Interviewer: The target is a universal stress protein from Piscirickettsiaceae, with this sequence: MHHYQTVLVAVDFSQHSDQAIARAKQLAAMYGAELHLLHVIEEPMYPVYDDISLTATPNAWFPDILESLQKAATQKLHHLAETNQIPTTACHIVTGFPKAQIVDYANQIQADLIVMGRHGMSFFDKLIGSTTDNVLHQAHCDVMTVTLDS

The starting binder is: GRIVVPLVRWRRDRDSEEDVMRELDKAFEKLAAELRKRGVSERAIEIARVVVRWFFRQSYQVSPDDAFYELFAGFLIGDPGNVRPEVVKVAEQ

Here is the predicted structure of the unmutated complex.
């Protein structure tokens, strides 16, 4: 019986995502599956006002800040992958909204399982919306949430 | 003028995001009170809060586990309707 071939882990560098990686490694070993890591640098949601001069983004004022965050996230994700014997070619970092980016990347690599920490349950609760429902439907893969035991 | 205020300090392997976010919110509200005294609008303060909270969350997530970090926020205040956050991360052990 062939269960999983490509497993994607959504990583937010919490203890919850550490547990998700550990569980995904067990599954990957059991089924001989490829393991991929994704971290999403979440974009802020700004309020929209009639006076656009009050709208601010970090990139508008601090263009190097986002680049610096991307560099730090990449270094941390690659270190985490190395510690878990995962090649850096299986690491991916994107900027955007986590729920959309996780599903988009899972589709791109044809993942048949997404693994995330328990805080991802709140993430999926917030996926209930017309646009997000469409993206999740197009993913066509299983999702596993991993809890901390304490 | 320019205001530069420390908001929160953390160490990833000792301080949970929830606890440090709570401290950040307390520190920001003290800053917000000062901004109001200087005539900054509630809309500008709300935008600053979003930016500061966003930058903190990203900084916390990517910070090394074994180093102290401290988040500062700076603001340029000259036009009452225009407060621009200037977030500066500093410090390591």

Designer: All structures and binding outcomes here are computed predictions, with no measurements behind them.

Interviewer: Would the replacement E86A leave the binder holding the target any differently from the starting design?

Designer: Yes, it is predicted to bind more weakly, so Glu86 stays. This residue, in the binder's third strand, only grazes target Phe62, yet with alanine there the binder cannot be placed reliably. So slight a contact does not explain the loss.

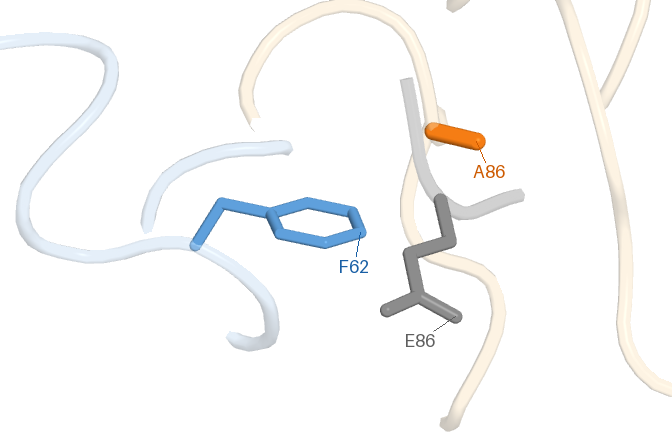
E86A is overlaid on the earlier pose near target Phe62, with the old side chain gray, the new one orange and the target blue. The close-ups each come from a single predicted structure, whose polar contacts are dashed; a bond that most other predictions lack is treated as absent in the text.

Interviewer: So if I introduce F55L+F72R, does binding go down?

Designer: No, predicted binding goes up, making this the best design so far. In the binder's second helix, Leu55 rests against target Ile65 and Leu69 as phenylalanine did, and may fit those aliphatic side chains better. Binder position 72, in the second strand, has no lasting contact before or after. Binder Trp54 gains target Ile65, while binder Ile47 loses target Tyr49. Both replacements carry forward, and this trial cannot divide the credit.

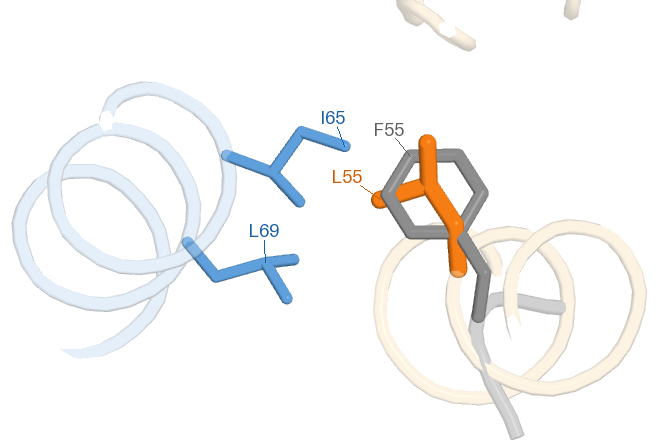
F55L is shown with target Ile65 and Leu69.

Interviewer: Does the R84M variant lose or gain affinity relative to the best design so far?

Designer: Neither, by prediction, so Arg84 stays. From the binder's third strand, arginine lies against target Phe62, whereas methionine finds no steady partner. Binder Val62 also loses target Phe13. Both contacts appear dispensable here.

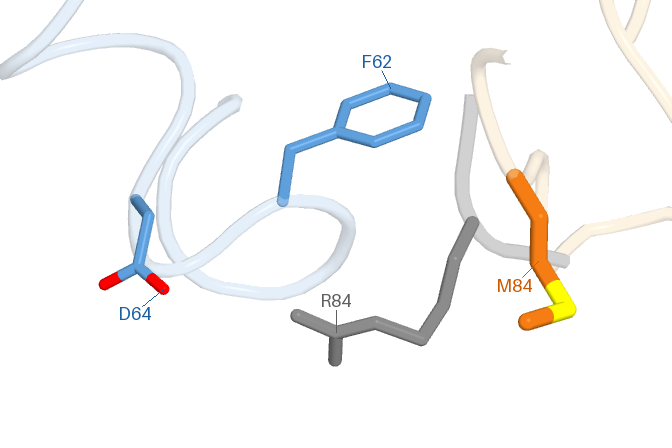
R84M is shown with target Phe62 and Asp64.

Interviewer: Does V50T+V83I leave binding intact?

Designer: Yes, modelled binding is essentially untouched, and the pair is not kept. In the binder's second helix, Val50 meets target Tyr46 and Pro47, while the similarly shaped but more polar threonine keeps only Tyr46. Binder loop residue 83 loses its faint touch on target Phe62. Other contacts come and go, with binder Val51 and Pro85 gaining target Trp61, which may offset the losses.

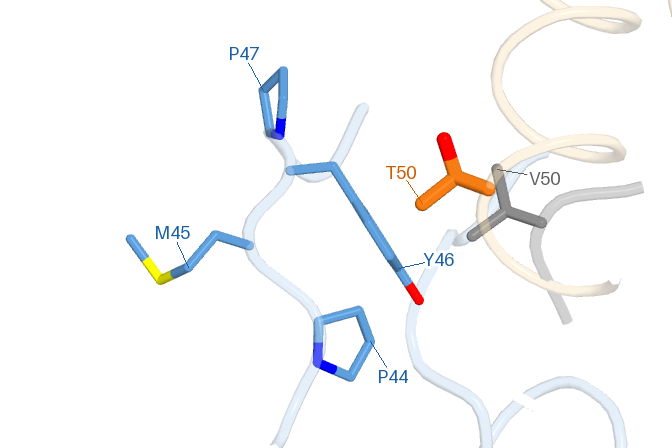
V50T is shown with target Pro44, Met45, Tyr46 and Pro47.

Interviewer: Does I47V make this binder stickier to the target?

Designer: No, it is predicted to be about equally sticky, so Ile47 stays. In the binder's second helix, isoleucine touches target Leu54 and Trp61, and the smaller valine touches target Tyr49 and Leu54. One aromatic partner replaces another, apparently an even trade.

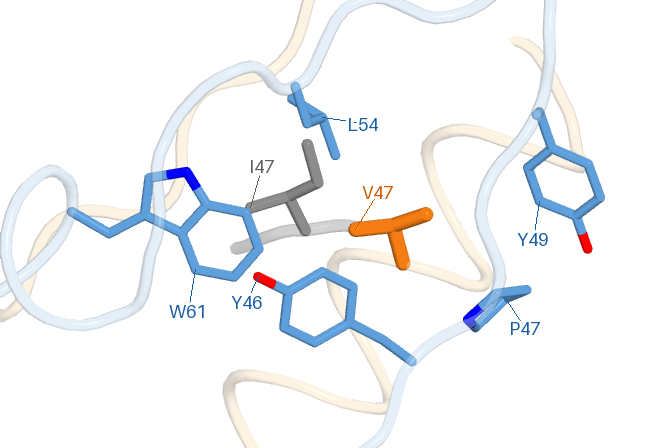
I47V is shown with target Tyr49, Leu54 and Trp61.

Interviewer: Would R43V make it bind any differently from the best design so far?

Designer: No, essentially no differently in the prediction, so Arg43 stays. This position in the binder's second helix exchanges a salt bridge to target Asp51 for hydrophobic contact with target Tyr49 and Ile52. That stretch of the target offers both charged and nonpolar partners, and either seems to serve.

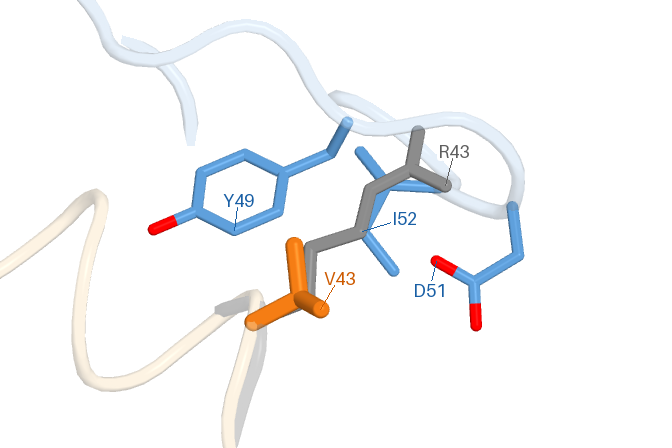
R43V is shown with target Tyr49, Asp51 and Ile52, with the old binder overlaid on the new pose.

Interviewer: If I introduce I47L, does binding go down?

Designer: No, computed binding holds steady, and Ile47 again stays. Leucine keeps target Trp61 but trades target Leu54 for Tyr46 and Ile52. Since isoleucine, valine and leucine fare alike, this patch probably does not demand one exact hydrophobic shape.

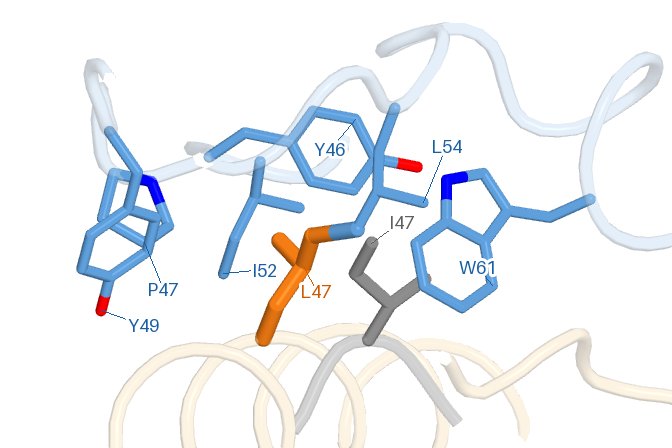
I47L is shown with target Tyr46, Ile52, Leu54 and Trp61.

Interviewer: Does the R43A variant lose or gain affinity?

Designer: Neither gain nor loss is predicted, so it is not adopted. Alanine gives up the salt bridge to target Asp51 and sits against target Tyr49. That so small a side chain suffices suggests the bridge adds little, perhaps because water competes for the charges.

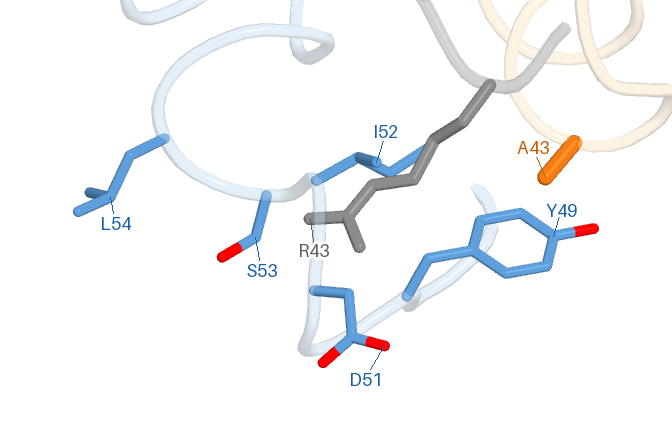
R43A is shown with target Tyr49, Asp51 and Ile52.

Interviewer: Does Q58F leave binding intact?

Designer: No, it severely impairs predicted binding, so Gln58 stays. In the binder's second helix, glutamine nestles against target Ile41 and Leu69. With phenylalanine, no dependable arrangement of the complex emerges. Those neighbours are hydrophobic, but the space may suit a slim, flexible side chain better than a rigid ring.

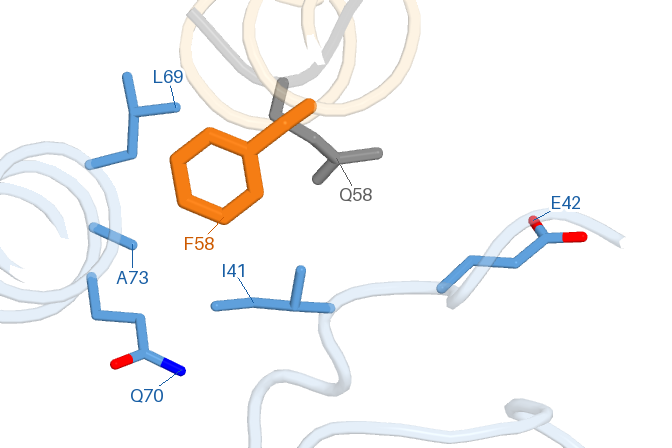
Q58F is shown with target Ile41, Glu42 and Leu69.

Interviewer: Does R12D+R84K make the binder stickier?

Designer: No, it is predicted to be far less sticky, and both are dropped. Binder Arg12, in a loop, hydrogen-bonds to the backbone of target Phe13, and binder Arg84 touches target Phe62. The variant has no trustworthy placement. Arg12 lies near the like charge of target Lys76, so aspartate might look attractive, but it lacks arginine's reach and hydrogen-bond donors. The tolerance of R84M points toward R12D as the cause, without isolating it.

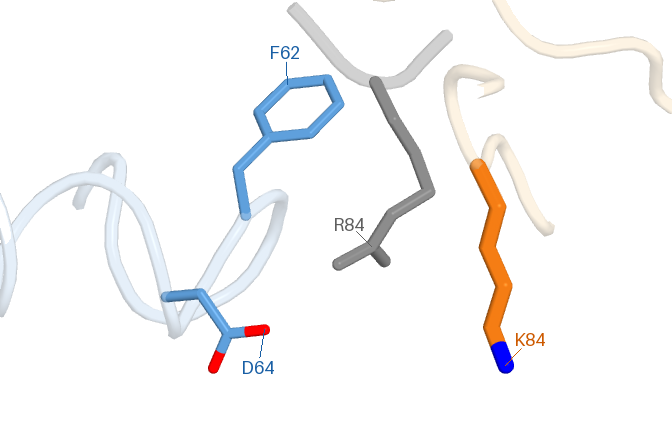
R84K is overlaid on the earlier pose near target Phe62 and Asp64.

Interviewer: Would V51N leave it binding any differently?

Designer: Yes, more strongly by prediction, and this becomes the best design so far. In the binder's second helix, valine touches target Phe62, while asparagine meets target Pro47 and Trp61. The binder shifts, its Trp54 takes up target Phe62, and its Gln58 gains a hydrogen bond to the backbone of target Glu42. Some contacts go, including binder Trp54 with target Pro58. The benefit may come from the new seating more than from asparagine's own contacts.

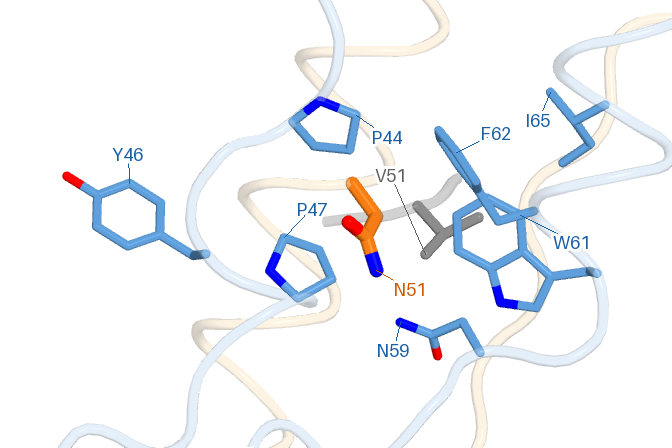
V51N is shown with target Pro47, Trp61 and Phe62.

Interviewer: So if I introduce L55Y+R57A, does binding go down?

Designer: Yes, predicted binding drops sharply, and neither is kept. In the binder's second helix, Leu55 lies against target Ile65 and Leu69, and Arg57 against target Phe124. With both replaced, the binder's position becomes uncertain. Arginine can cover an aromatic face as alanine cannot, but this trial alone cannot assign the blame.

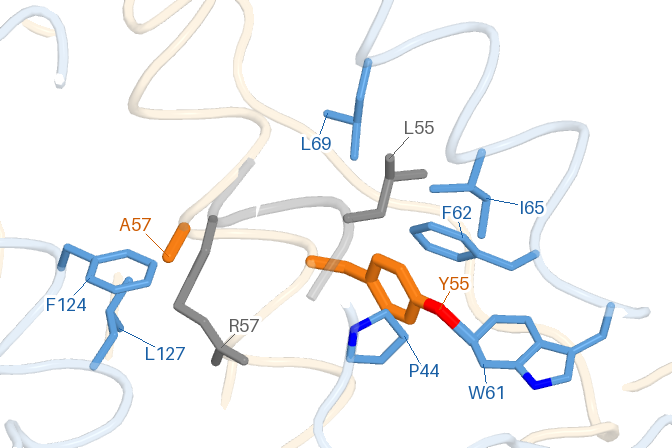
L55Y+R57A is shown with target Ile65, Leu69 and Phe124.

Interviewer: Does L55Y alone lose or gain affinity relative to the best design so far?

Designer: Neither, as computed, so Leu55 stays. Tyrosine keeps target Ile65 and loses target Leu69, while the binder shifts and its Val50 gains target Met45. Since tyrosine alone is tolerated, removing binder Arg57 probably drives the previous loss, at least when tyrosine is present.

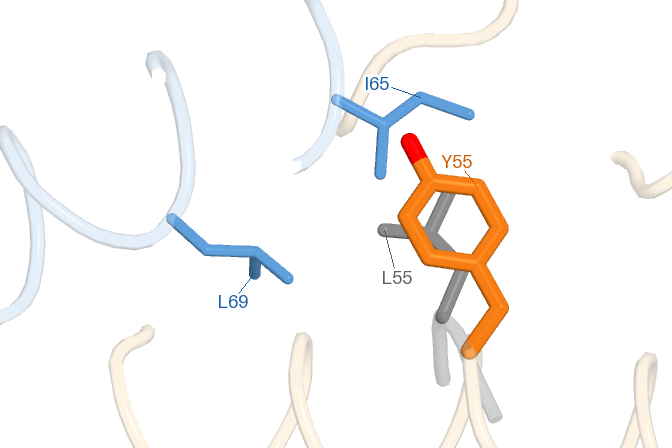
L55Y is shown with target Ile65 and Leu69.

Interviewer: Does R12A leave binding intact?

Designer: No, it impairs modelled binding, so Arg12 stays. The binder's arginine both leans on target Phe13 and hydrogen-bonds to its backbone, whereas alanine makes no lasting contact. A new hydrogen bond from binder Asn51 to the backbone of target Met45 does not make up for it. Holding Phe13 seems worth any repulsion from target Lys76.

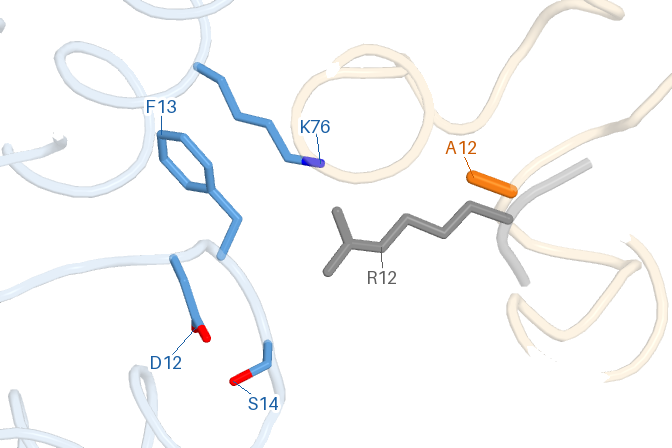
R12A is shown with target Asp12, Phe13, Ser14 and Lys76.

Interviewer: Does N51Q make the binder stickier?

Designer: No, less sticky in the prediction, so Asn51 stays. Glutamine keeps target Trp61 but touches target Tyr46 in place of Pro47. The binder shifts, its Leu55 loses target Ile65, and its Val62 loses target Phe13, though its Asp65 gains a salt bridge to target Lys76. The amide is the same, so the extra length may be what disturbs the fit.

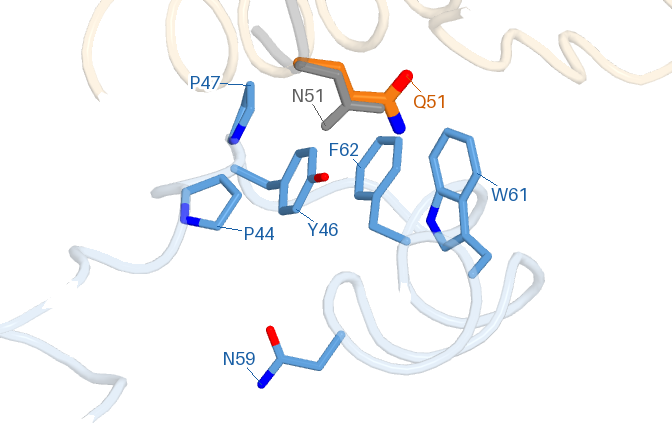
N51Q is shown with target Tyr46, Pro47 and Trp61.

Interviewer: Would L55F make it bind any differently from the best design so far?

Designer: Yes, it is expected to bind far more weakly, so Leu55 stays. Restoring phenylalanine keeps target Ile65, loses target Leu69 and shifts the binder. This supports leucine over phenylalanine in the present design. However, tyrosine loses the same contact without penalty, so neither ring size nor that contact explains the drop.

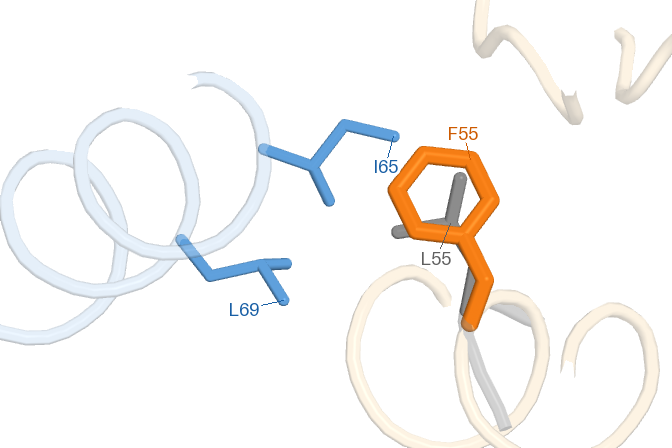
L55F is shown with target Ile65 and Leu69.

Interviewer: If I introduce V62A, does binding go down?

Designer: Yes, computed binding drops steeply, so Val62 stays. At the end of the binder's second helix, valine fits against target Phe13, Ala72 and Ala73. With alanine the binder sits differently, and this residue touches target Leu69 and makes a backbone hydrogen bond to target Ser68. The target's small alanines probably leave a hollow that valine's branches fill, holding the helix in register.

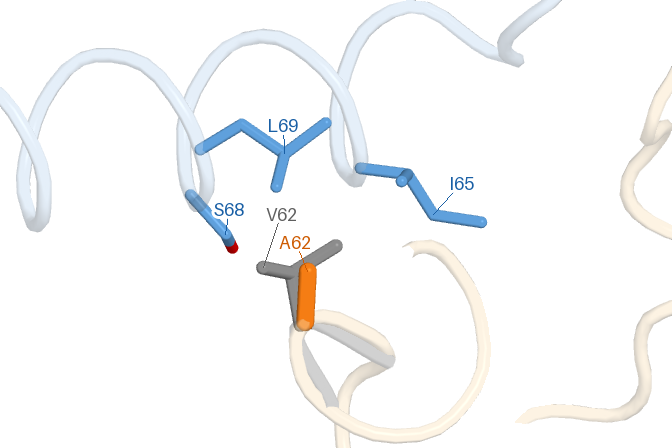
V62A is shown with target Ile65, Ser68 and Leu69, with the old binder overlaid on the new pose.

Interviewer: Does the S63Q variant lose or gain affinity?

Designer: It gains predicted affinity and becomes the best design so far. This binder loop residue hydrogen-bonds through its backbone to target Lys76 with either side chain, so its own contacts do not explain the gain. The effect may be indirect: binder Glu46 now touches target Pro47, and binder Asn51 both rests against and hydrogen-bonds to target Tyr46.

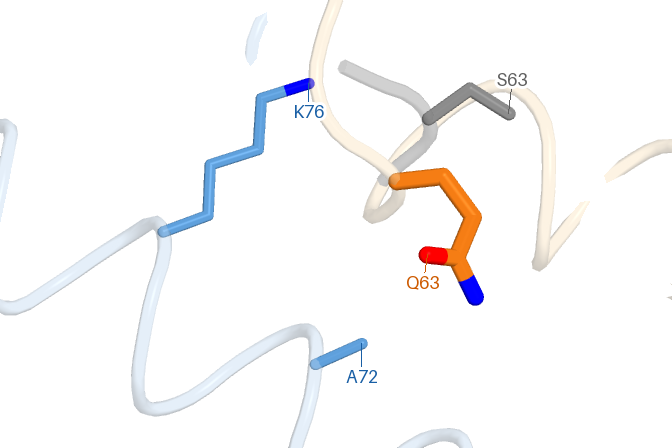
S63Q is shown with target Ala72 and Lys76.

Interviewer: Which design is best overall?

Designer: The one carrying V51N+F55L+S63Q+F72R. It is predicted to bind far better than the start, and its interface is modelled with confidence. Its sequence is: GRIVVPLVRWRRDRDSEEDVMRELDKAFEKLAAELRKRGVSERAIEIARVNVRWLFRQSYQVQPDDAFYELRAGFLIGDPGNVRPEVVKVAEQ

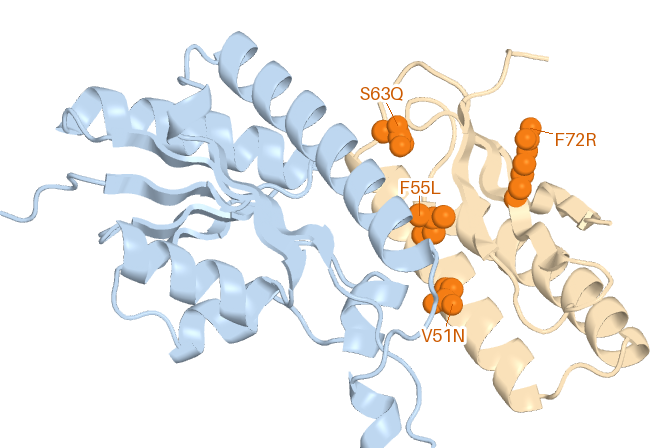
The whole final complex has the target in pale blue and the binder in pale orange, with the side chains of V51N+F55L+S63Q+F72R as orange spheres.

Interviewer: What does this target want from a binder?

Designer: The predictions favor a binder helix that combines hydrophobic contact with a few well-placed polar groups. Binder Leu55 covers target Ile65 and Leu69, and the branched binder Val62 fits over target Ala72 and Ala73. Binder Trp54, never replaced, appears central, touching target Pro44, Phe62, Ile65 and Leu69. Both it and the slender binder Gln58 hydrogen-bond to the backbone of target Glu42. A short amide at binder position 51 suits target Tyr46 and Trp61.

Around that core, the predictions favor arginine at binder position 12 for target Phe13, probably arginine at binder position 57 for target Phe124, and glutamine at binder position 63. Target Lys76 is met by the binder's backbone and its Asp65. Binder Glu86 is worth keeping, though the reason is unclear.

On the binder, they disfavor phenylalanine at 55 or 58, glutamine at 51, and alanine at 12, 62 or 86. Positions 43 and 47 accept the nonpolar replacements tried without improving, so a hydrophobic neighbour on the target is not, by itself, a reason to make the binder more hydrophobic.